A lysine on one of the target's helices marks this site, and both chains of the starting antibody Fv reach it. The target is a stress-response A/B barrel domain-containing protein from Bacteroidota.

Target sequence: MIKHIVIFKLSPPYTREEKDASVKKLKDIFGPLGEKLGFPLEYRTGVNILEADHAGDFVIDSLFASADDLNRYILSGEHKDAVARASAVRKTKLTVDYTI

Starting Fv: VH: EVQLVQSGAEVKKPGSSVKVSCKASGGSIYNHGVSWVRQAPGQGLEWMGVILLILGKTNYAQKFQGRVTITADESTSTAYMELSSLRSEDTAVYYCARLMSWYAYDQGLLYWGQGTLVTVSS VL: NFMLTQPHSVSESPGKTVTISCTRSSGNILYGAVQWYQQRPGSAPTTVIYDNDERPSGVPDRFSGSIDSSSNSASLTISGLKTEDEADYYCQSADDDTNRGVFGGGTKLTVL

Co-folded model of the target and the binder:
């Protein structure tokens, strides 16, 4: 099984209102994606609640049965549409993929 | 620092095959993929195909289906591209390049080999 | 099946800014991340932009990438032009149906 974790950090400049709206937009885009696809074993999204210079702003926390299933997710139309819609949010991304 | 070192220039006759090697040093090809890109004299870059070692998969440009074979030897960190039934229009510089990731989402390339000139002449 | 269209050539003076366009003929430019490669005469390509707007380590920040979804295009912008920036530049994306690589035709940048 492969754990796939993505952390977004919003890129300044932004107001507090812009930050809150951007995080909400990411939640709306990615939140329903696991159920839409059906095959991810786990798929959760979260908004950061503890501010720090080293903290991210949004997490996608997912689990796939295999590298093939993770690749199927990455190449899916649903994921590509989500990435395209999320492109309006200025952010950086970190990804960790590991076996469990 | 990852470096990709390719085999030397080759002169081939029409109808023969060529096999170009691409050895990675300072890093592994297993956790990424290796693509092959060619450039005919005075022309642009042309994508030939990719091998994704973690997935055990290849994907080839339709133009080269049936003539190209991309393989890798993980133990030596070496990728190979073999092009068969060579024609004069296959005269080009052949580049290997390592993908940024283990999957094929954008085919983005980060490290490039020095190129291998293959000349096909009768 | 789509094409990436680039201008054949562009030129600009040292110290100025140039923008090289890359227009996707069909489908959506946002469905495949765009890379930019620099190729100096007689040399192998090098990567100057990946994932639309990211710079590899060692690429100066005067190189930037952007996407304009309304024109279905990507752009490479080079500010503070130097004579060593004279090269061919290629955009590249992947076909979202086949996951095959697609290169633009290339743009010759002249710095005069």
């Amino acid at each position: 099984m492969i754990k796939h974790i993505v952390i977004f950090k919003l890129s300044p400049p932004y107001t507090r209102e812009e930050k809150d709206a951007s995080v909400k937009k990411l939640k709306d885009i990615f939140g329903p994606l696991g159920e839409k696809l059906g095959f991810p074993l786990e798929y959760r999204t979260g908004v950061n609640i503890l501010e720090a210079d080293h903290a991210g702003d949004f997490v996608i926390d997912s689990l796939f049965a295999s590298a093939d299933d993770l690749n199927r997710y990455i190449l899916s139309g649903e994921h590509k549409d989500a990435v395209a819609r999320a492109s309006a949010v200025r952010k950086t991304k970190l990804t960790v993929d590991y076996t469990i | 620092e990852v470096q990709l070192v390719q085999s030397g220039a080759e002169v081939k006759k029409p109808g023969s095959s060529v096999k170009v090697s691409c050895k990675a040093s300072g890093g592994s090809i297993y956790n990424h993929g290796v693509s092959w890109v060619r450039q005919a004299p005075g022309q642009g870059l042309e994508w030939m195909g990719v091998i994704l070692l973690i997935l055990g998969k290849t994907n080839y440009a339709q133009k080269f289906q049936g003539r190209v074979t991309i393989t890798a030897d993980e133990s030596t960190s070496t990728a190979y591209m073999e092009l068969s039934s060579l024609r004069s229009e296959d005269t080009a510089v052949y580049y290997c390049a390592r993908l940024m990731s283990w999957y094929a989402y954008d085919q983005g390339l980060l490290y490039w080999g020095q190129g291998t000139l293959v000349t096909v002449s009768s | 099946n789509f094409m990436l269209t680039q201008p054949h050539s562009v030129s600009e003076s040292p110290g100025k800014t140039v923008t090289i366009s890359c227009t996707r003929s069909s489908g959506n430019i946002l469905y495949g991340a765009v890379q930019w490669y620099q190729q100096r005469p007689g040399s192998a390509p090098t990567t100057v932009i990946y994932d639309n707007d990211e710079r590899p380590s060692g690429v100066p920040d005067r190189f930037s990438g952007s996407i304009d979804s309304s024109s279905n295009s990507a752009s490479l912008t080079i500010s503070g032009l130097k004579t060593e920036d004279e090269a061919d530049y290629y955009c590249q994306s992947a076909d979202d149906d086949t996951n095959r690589g697609v290169f633009g035709g290339g743009t010759k940048l002249t710095v005069l």

Every structure and outcome here is a computed view of the interface, and none is a laboratory measurement. Numbering runs sequentially along each chain rather than by an antibody scheme. Antibody residues carry VH or VL, and residues without a prefix belong to the target.

At the start, VH lies along a helical patch of Ala67, Leu70, Asn71 and Ile74, while VL covers Leu75, Asp81 and Ala84. The lysine they share is Lys80. Each variant is compared with its parent, the best design so far.

## Variant 1: VH 104, VL 97

Methionine goes in place of VH Ala104, which grazes Asn71, and serine in place of VL Asp97, which has no regular contact. The variant scores below the parent and is dropped. It cannot be placed reliably on the target, so contacts offer no explanation.

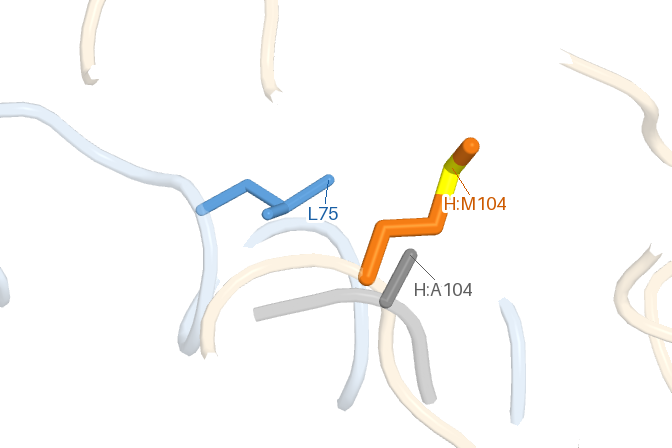
Methionine in place of VH Ala104 near Leu75, with the old side chain gray, the new one orange and the target blue. The close-ups each come from a single predicted structure, whose polar contacts are dashed; the text follows the consensus of the predictions, so the two can differ.

## Variant 2: VH 102, 104, 105

CDR-H3 takes tyrosine in place of VH Trp102, methionine in place of VH Ala104 and leucine in place of VH Tyr105. The tryptophan rests on Ala67 and Leu70, the alanine grazes Asn71, and the old tyrosine lies against Ile74 and Lys80. This variant is far superior by the score and becomes the parent.

VH Tyr102 keeps the tryptophan's packing and adds a hydrogen bond to Asp97 and a backbone hydrogen bond with Asn71. VH Met104 also makes a backbone bond with Asn71 and lies against it and Leu75, while VH Leu105 rests on Lys80. The unchanged VH Tyr103 now bonds to His4 and Asp97, though some contacts outside this loop lapse. The gain probably comes from tying the loop to polar groups on the strands as well as to the helix, but no single substitution can take the credit.

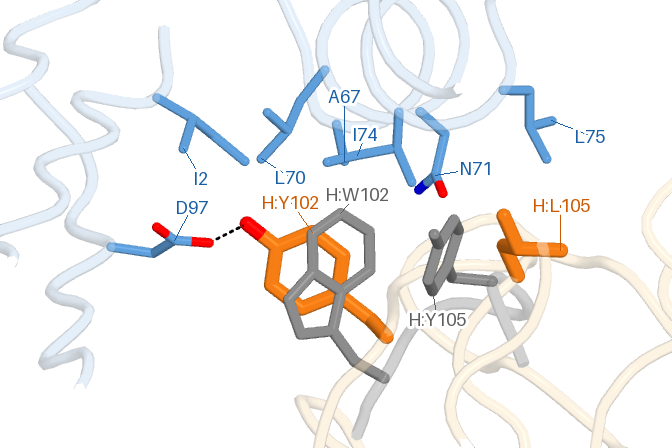
Tyrosine in place of VH Trp102 and leucine in place of VH Tyr105, with Leu70, Asn71, Ile74 and Asp97.

## Variant 3: VH 56, 99

Here we have aspartate in place of VH Gly56 and serine in place of VH Leu99, neither of which holds a contact with the target. The pair is predicted to be very damaging, and the parent stands. No dependable pose emerges; glycine's flexibility or leucine's bulk may be needed to shape the loops.

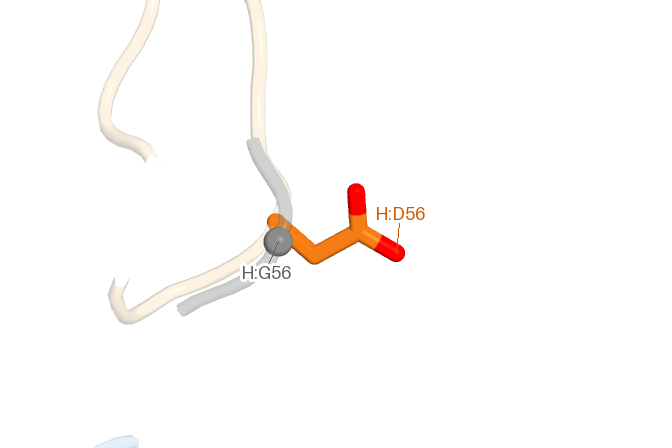
Aspartate in place of VH Gly56, with no target residue near enough to draw.

## Variant 4: VH 30, 31

CDR-H1 receives arginine in place of VH Tyr30 and tyrosine in place of VH Asn31. Neither old residue touches the target consistently. The change is predicted to be helpful, and both substitutions pass into the new parent. The new side chains make no lasting contact either, so the contacts leave this gain unexplained.

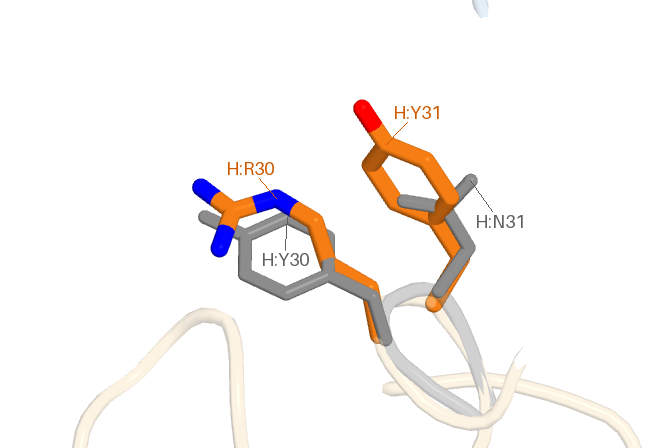
Arginine in place of VH Tyr30 and tyrosine in place of VH Asn31, with no target residue within drawing range.

## Variant 5: VH 102, 104, VL 99

This variant has tryptophan in place of VH Tyr102, valine in place of VH Met104 and aspartate in place of VL Asn99. In the parent, the tyrosine touches Ile2, Ala67 and Leu70 and bonds to Asn71 and Asp97, the methionine spans Asn71 and Leu75, and the asparagine brushes Leu75. It scores far below the parent and is discarded.

VL Asp99 gains a salt bridge to Lys80, but VH Trp102 keeps only Ala67 and Leu70, VH Val104 hardly reaches the helix, and VH Tyr103 lets go of His4. The new charge pair apparently cannot repay the lost hydrogen bonds.

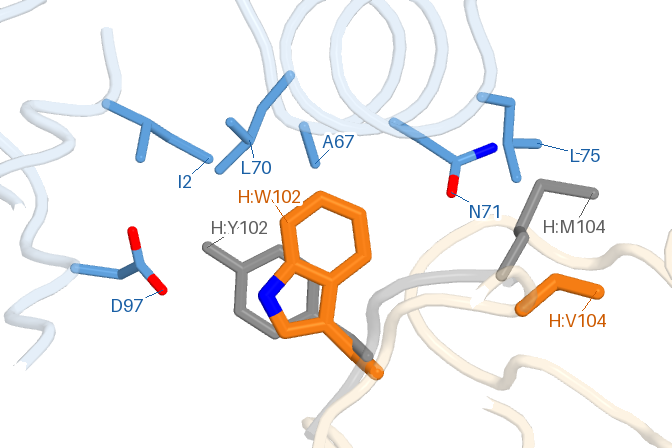
Tryptophan in place of VH Tyr102 and valine in place of VH Met104, with Ile2, Asn71, Leu75 and Asp97.

## Variant 6: VH 55, 105, VL 96

The substitutions are isoleucine in place of VH Leu55, which covers Ala67 and Asp68; glycine in place of VH Leu105, which leans on Lys80; and glutamate in place of VL Asp96, the salt-bridge partner of Lys80. Together they are predicted to destabilize the complex greatly, and none is kept.

VH Ile55 preserves its contacts, but VH Gly105 merely skims Leu75. VL Glu96 trades the salt bridge for packing and a backbone bond with Lys80, and VL Tyr31 loses its hydrogen bond to Asp81. A looser hold around the lysine is a plausible cause.

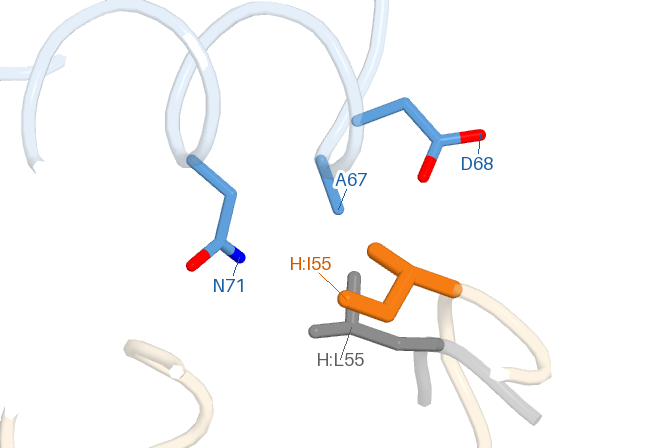
Isoleucine in place of VH Leu55, beside Ala67, Asp68 and Asn71.

## Variant 7: VH 103, VL 31, 51

Asparagine goes in place of VH Tyr103, which bonds to His4 and Asp97 and rests on Ile74. Glutamate goes in place of both VL Tyr31, which touches Lys80 and Ala84 and bonds to Asp81, and VL Asp51, which pairs with Lys93. The result is far inferior by the score, so the parent remains. With no trustworthy pose, I can only suggest that asparagine is too short to reach the strands, or that an acid is unwelcome beside Asp81.

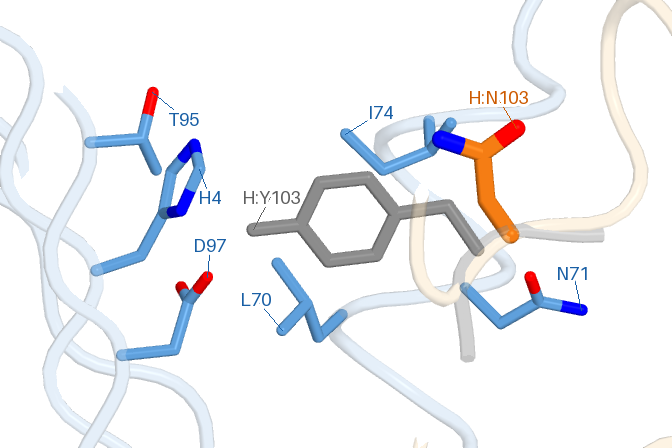
Asparagine in place of VH Tyr103, with His4, Ile74, Thr95 and Asp97.

## Variant 8: VH 102, 103, VL 96

Next come phenylalanine in place of VH Tyr102, tryptophan in place of VH Tyr103 and arginine in place of VL Asp96. Both tyrosines bond to Asp97, and the VL aspartate pairs with Lys80. The set is predicted to be very harmful and is left behind. Its placement is uncertain, but removing both hydroxyls and putting a positive charge by the lysine could each contribute.

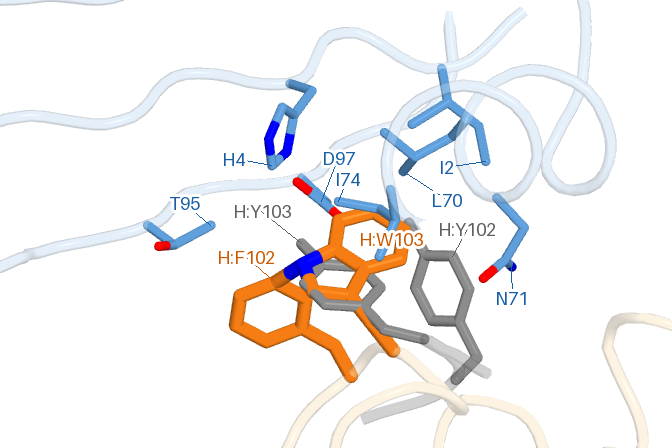
Phenylalanine in place of VH Tyr102 and tryptophan in place of VH Tyr103, laid onto the parent's pose near His4, Asn71 and Asp97.

## Variant 9: VH 102, 105, 108

Tryptophan returns in place of VH Tyr102, the partner of Asn71 and Asp97, and tyrosine in place of VH Leu105, which lies on Lys80. Alanine also goes in place of VH Gly108, which has no stable contact. The variant scores far below the parent and is not retained.

VH Trp102 again sits on Ala67 and Leu70 without hydrogen bonds, VH Tyr105 only brushes Leu75, and VL Asp96 exchanges its salt bridge for a backbone bond. Since VH Met104 is still present, it seems insufficient to secure the loop, although the added alanine clouds that reading.

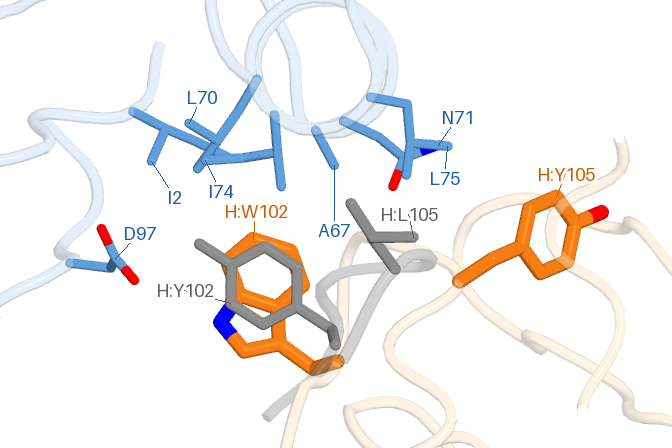
Tryptophan in place of VH Tyr102 and tyrosine in place of VH Leu105, with Ala67, Leu70, Leu75 and Asp97.

## Variant 10: VH 104, VL 31, 99

This one carries leucine in place of VH Met104, asparagine in place of VL Tyr31 and arginine in place of VL Asn99. The methionine covers Asn71 and Leu75, the tyrosine meets Lys80, Asp81 and Ala84, and the old asparagine grazes Leu75. By the score it is far inferior, and the parent holds. No clear arrangement is found; losing the ring over Lys80 and Ala84 is one possible cost.

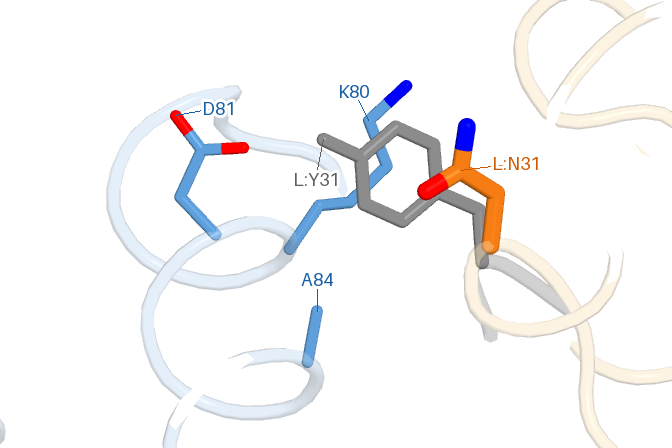
Asparagine in place of VL Tyr31, laid onto the parent's pose beside Lys80, Asp81 and Ala84.

## Variant 11: VH 103, VL 30, 96

Histidine goes in place of VH Tyr103, the link to His4 and Asp97. Tyrosine goes in place of both VL Leu30, which rests on Ala84, and VL Asp96, which pairs with Lys80. These are predicted to be severely damaging together and are dropped. The pose is unresolved, but histidine may fall short of the hydroxyl's reach, and a neutral tyrosine cannot form the salt bridge.

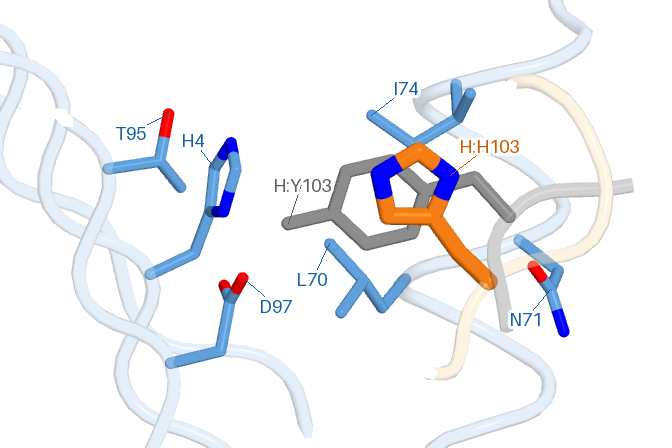
Histidine in place of VH Tyr103, with His4, Ile74 and Asp97.

## Variant 12: VH 54, 102, VL 31

Now there is glutamine in place of VH Ile54, arginine in place of VH Tyr102 and aspartate in place of VL Tyr31. The isoleucine touches Ala67, the VH tyrosine links that helix to Ile2 and Asp97, and the VL tyrosine bonds to Asp81. The variant scores far below the parent, which stays. It has no settled pose. Polar side chains probably suit the patch around Ala67 poorly, and the new aspartate may repel Asp81.

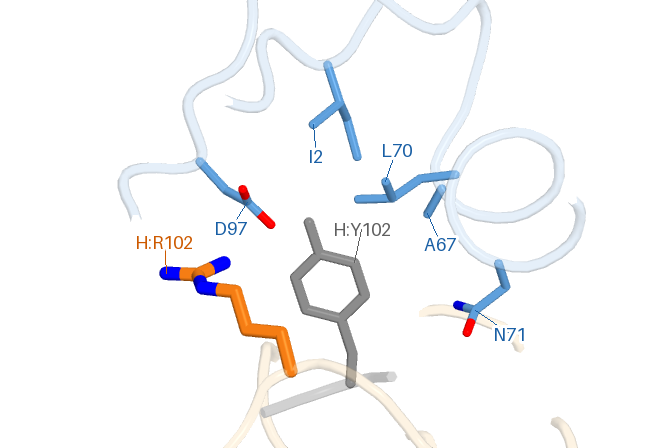
Arginine in place of VH Tyr102, laid onto the parent's pose with Ile2, Ala67, Leu70 and Asp97.

## Variant 13: VH 104, VL 30, 31

Tryptophan goes in place of VH Met104, which lies on Asn71 and Leu75. Over Ala84, tyrosine goes in place of VL Leu30 and tryptophan in place of VL Tyr31. The combination is predicted to destabilize the complex markedly and is set aside. No reliable contacts can be read, though every new side chain is larger, so crowding is a reasonable guess.

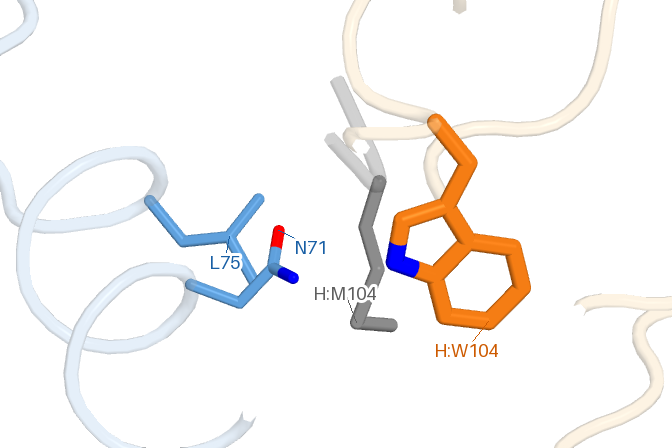
Tryptophan in place of VH Met104, laid onto the parent's pose by Asn71 and Leu75.

## Variant 14: VH 54, 104

The substitutions are phenylalanine in place of VH Ile54, which touches Ala67, and glutamine in place of VH Met104, which holds Asn71 and Leu75. They are predicted to be very harmful, and the parent is unchanged.

VH Phe54 keeps Ala67 and reaches Ile2, but VH Tyr102 loses those same partners. VH Gln104 lacks the backbone bond and scarcely meets the helix. The new ring may be competing with the tyrosine, and glutamine, though similar to methionine in length, is probably too polar for Leu75.

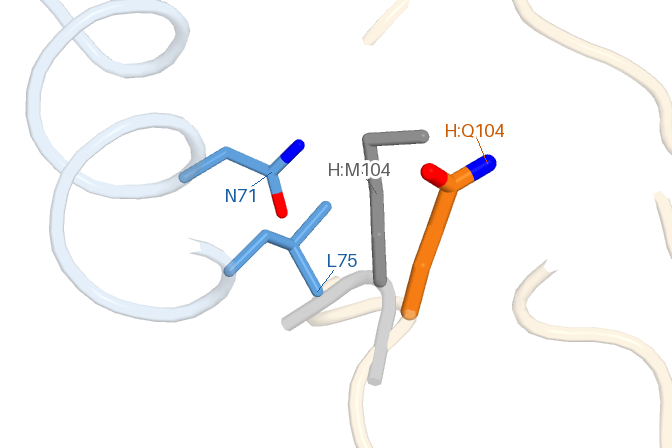
Glutamine in place of VH Met104, beside Asn71 and Leu75.

## Variant 15: VH 34, 101, VL 28

This variant has proline in place of VH Val34, glycine in place of VH Ser101 and serine in place of VL Asn28. None of the originals maintains a target contact. It is far inferior by the score and goes no further. Without a credible pose, I suspect an indirect effect, since proline restricts a backbone and glycine loosens it.

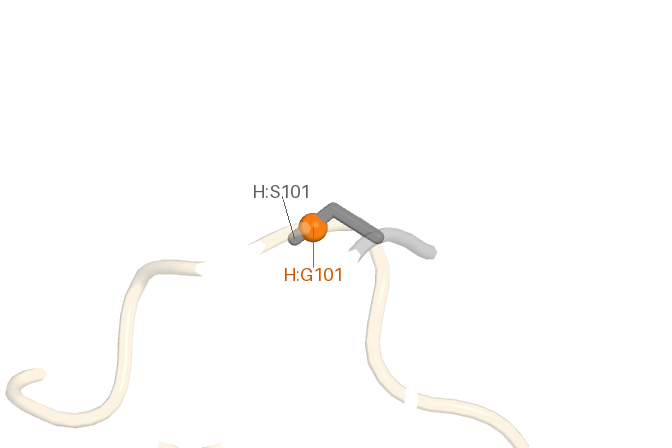
Glycine in place of VH Ser101, with no target residue close enough to show.

## Variant 16: VH 102, VL 99

Proline goes in place of VH Tyr102, which bonds to Asn71 and Asp97, and glutamine in place of VL Asn99, at the edge of Leu75. The pair scores far below the parent and is not adopted. The complex is poorly defined. Proline is the likelier cause, because it removes the aromatic ring, hydroxyl and backbone NH at once, but its effect is not isolated.

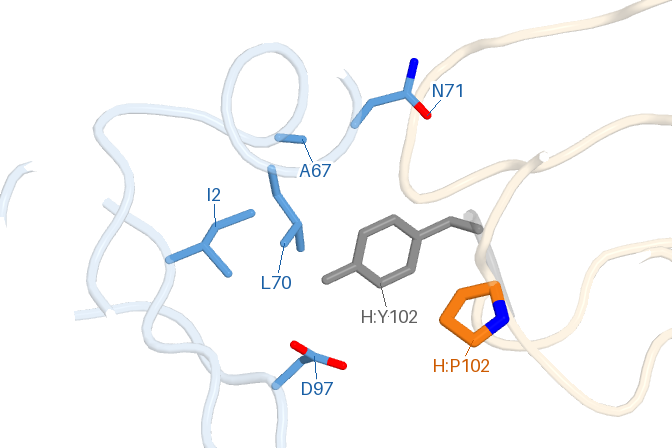
Proline in place of VH Tyr102, with Ala67, Leu70, Asn71 and Asp97.

## Variant 17: VH 55, 103, 104

Isoleucine goes in place of both VH Leu55, on Ala67 and Asp68, and VH Met104, on Asn71 and Leu75. Histidine goes in place of VH Tyr103, the partner of His4 and Asp97. The set is predicted to be highly damaging and is dropped. No convincing pose results; a shorter ring and a β-branched neighbor may both disturb the fit of CDR-H3.

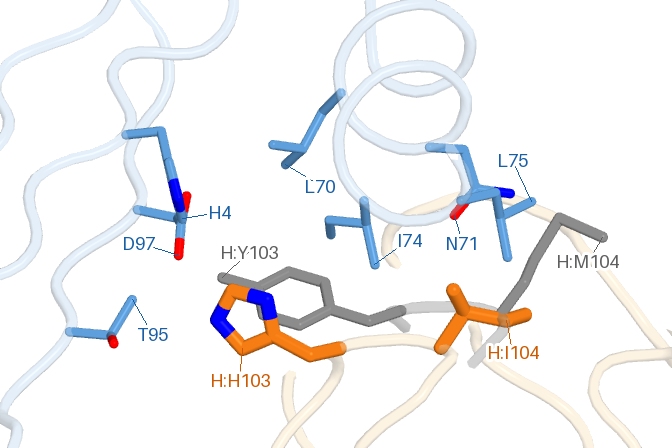
Histidine in place of VH Tyr103 and isoleucine in place of VH Met104, with His4, Asn71, Leu75 and Asp97.

## The resulting design

Variant 4 is the best overall, carrying VH Arg30, VH Tyr31, VH Tyr102, VH Met104 and VH Leu105 with VL unchanged. It scores far above the start, and its interface is predicted with moderate confidence.

Its sequence: VH: EVQLVQSGAEVKKPGSSVKVSCKASGGSIRYHGVSWVRQAPGQGLEWMGVILLILGKTNYAQKFQGRVTITADESTSTAYMELSSLRSEDTAVYYCARLMSYYMLDQGLLYWGQGTLVTVSS VL: NFMLTQPHSVSESPGKTVTISCTRSSGNILYGAVQWYQQRPGSAPTTVIYDNDERPSGVPDRFSGSIDSSSNSASLTISGLKTEDEADYYCQSADDDTNRGVFGGGTKLTVL

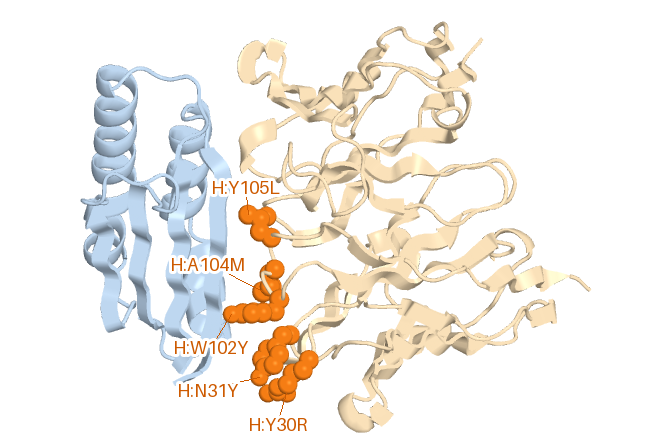
The whole complex, with the target pale blue, the binder pale orange and side chains that differ from the start as orange spheres.

## What the target wants

The predictions favor a CDR-H3 that joins the helix to the strands. Tyrosines at VH 102 and 103 lay their rings on Ile2, Ala67, Leu70 and Ile74 while supplying hydrogen bonds to Asp97 and His4. A flexible, nonpolar methionine at VH 104 fits over Asn71 and Leu75, and leucine at VH 105 rests on Lys80.

Around this core, they favor aliphatic residues at VH 54 and 55 over Ala67, leucine at VL 30 on Ala84, and tyrosine at VL 31 bonded to Asp81. Salt bridges complete the modelled interface: VL Asp96 with Lys80, VL Asp51 with Lys93, and the never-varied VH Lys57 with Asp68.

Because substitutions always come in groups here, each preference is an inference. The predictions argue against replacing either central tyrosine, even with another aromatic, against branched, bulky or polar replacements for the methionine, and against putting an acid by Asp81 or giving up the salt bridge to Lys80. They also counsel care with residues that make no target contact, where substitutions can help but can also cost the whole pose.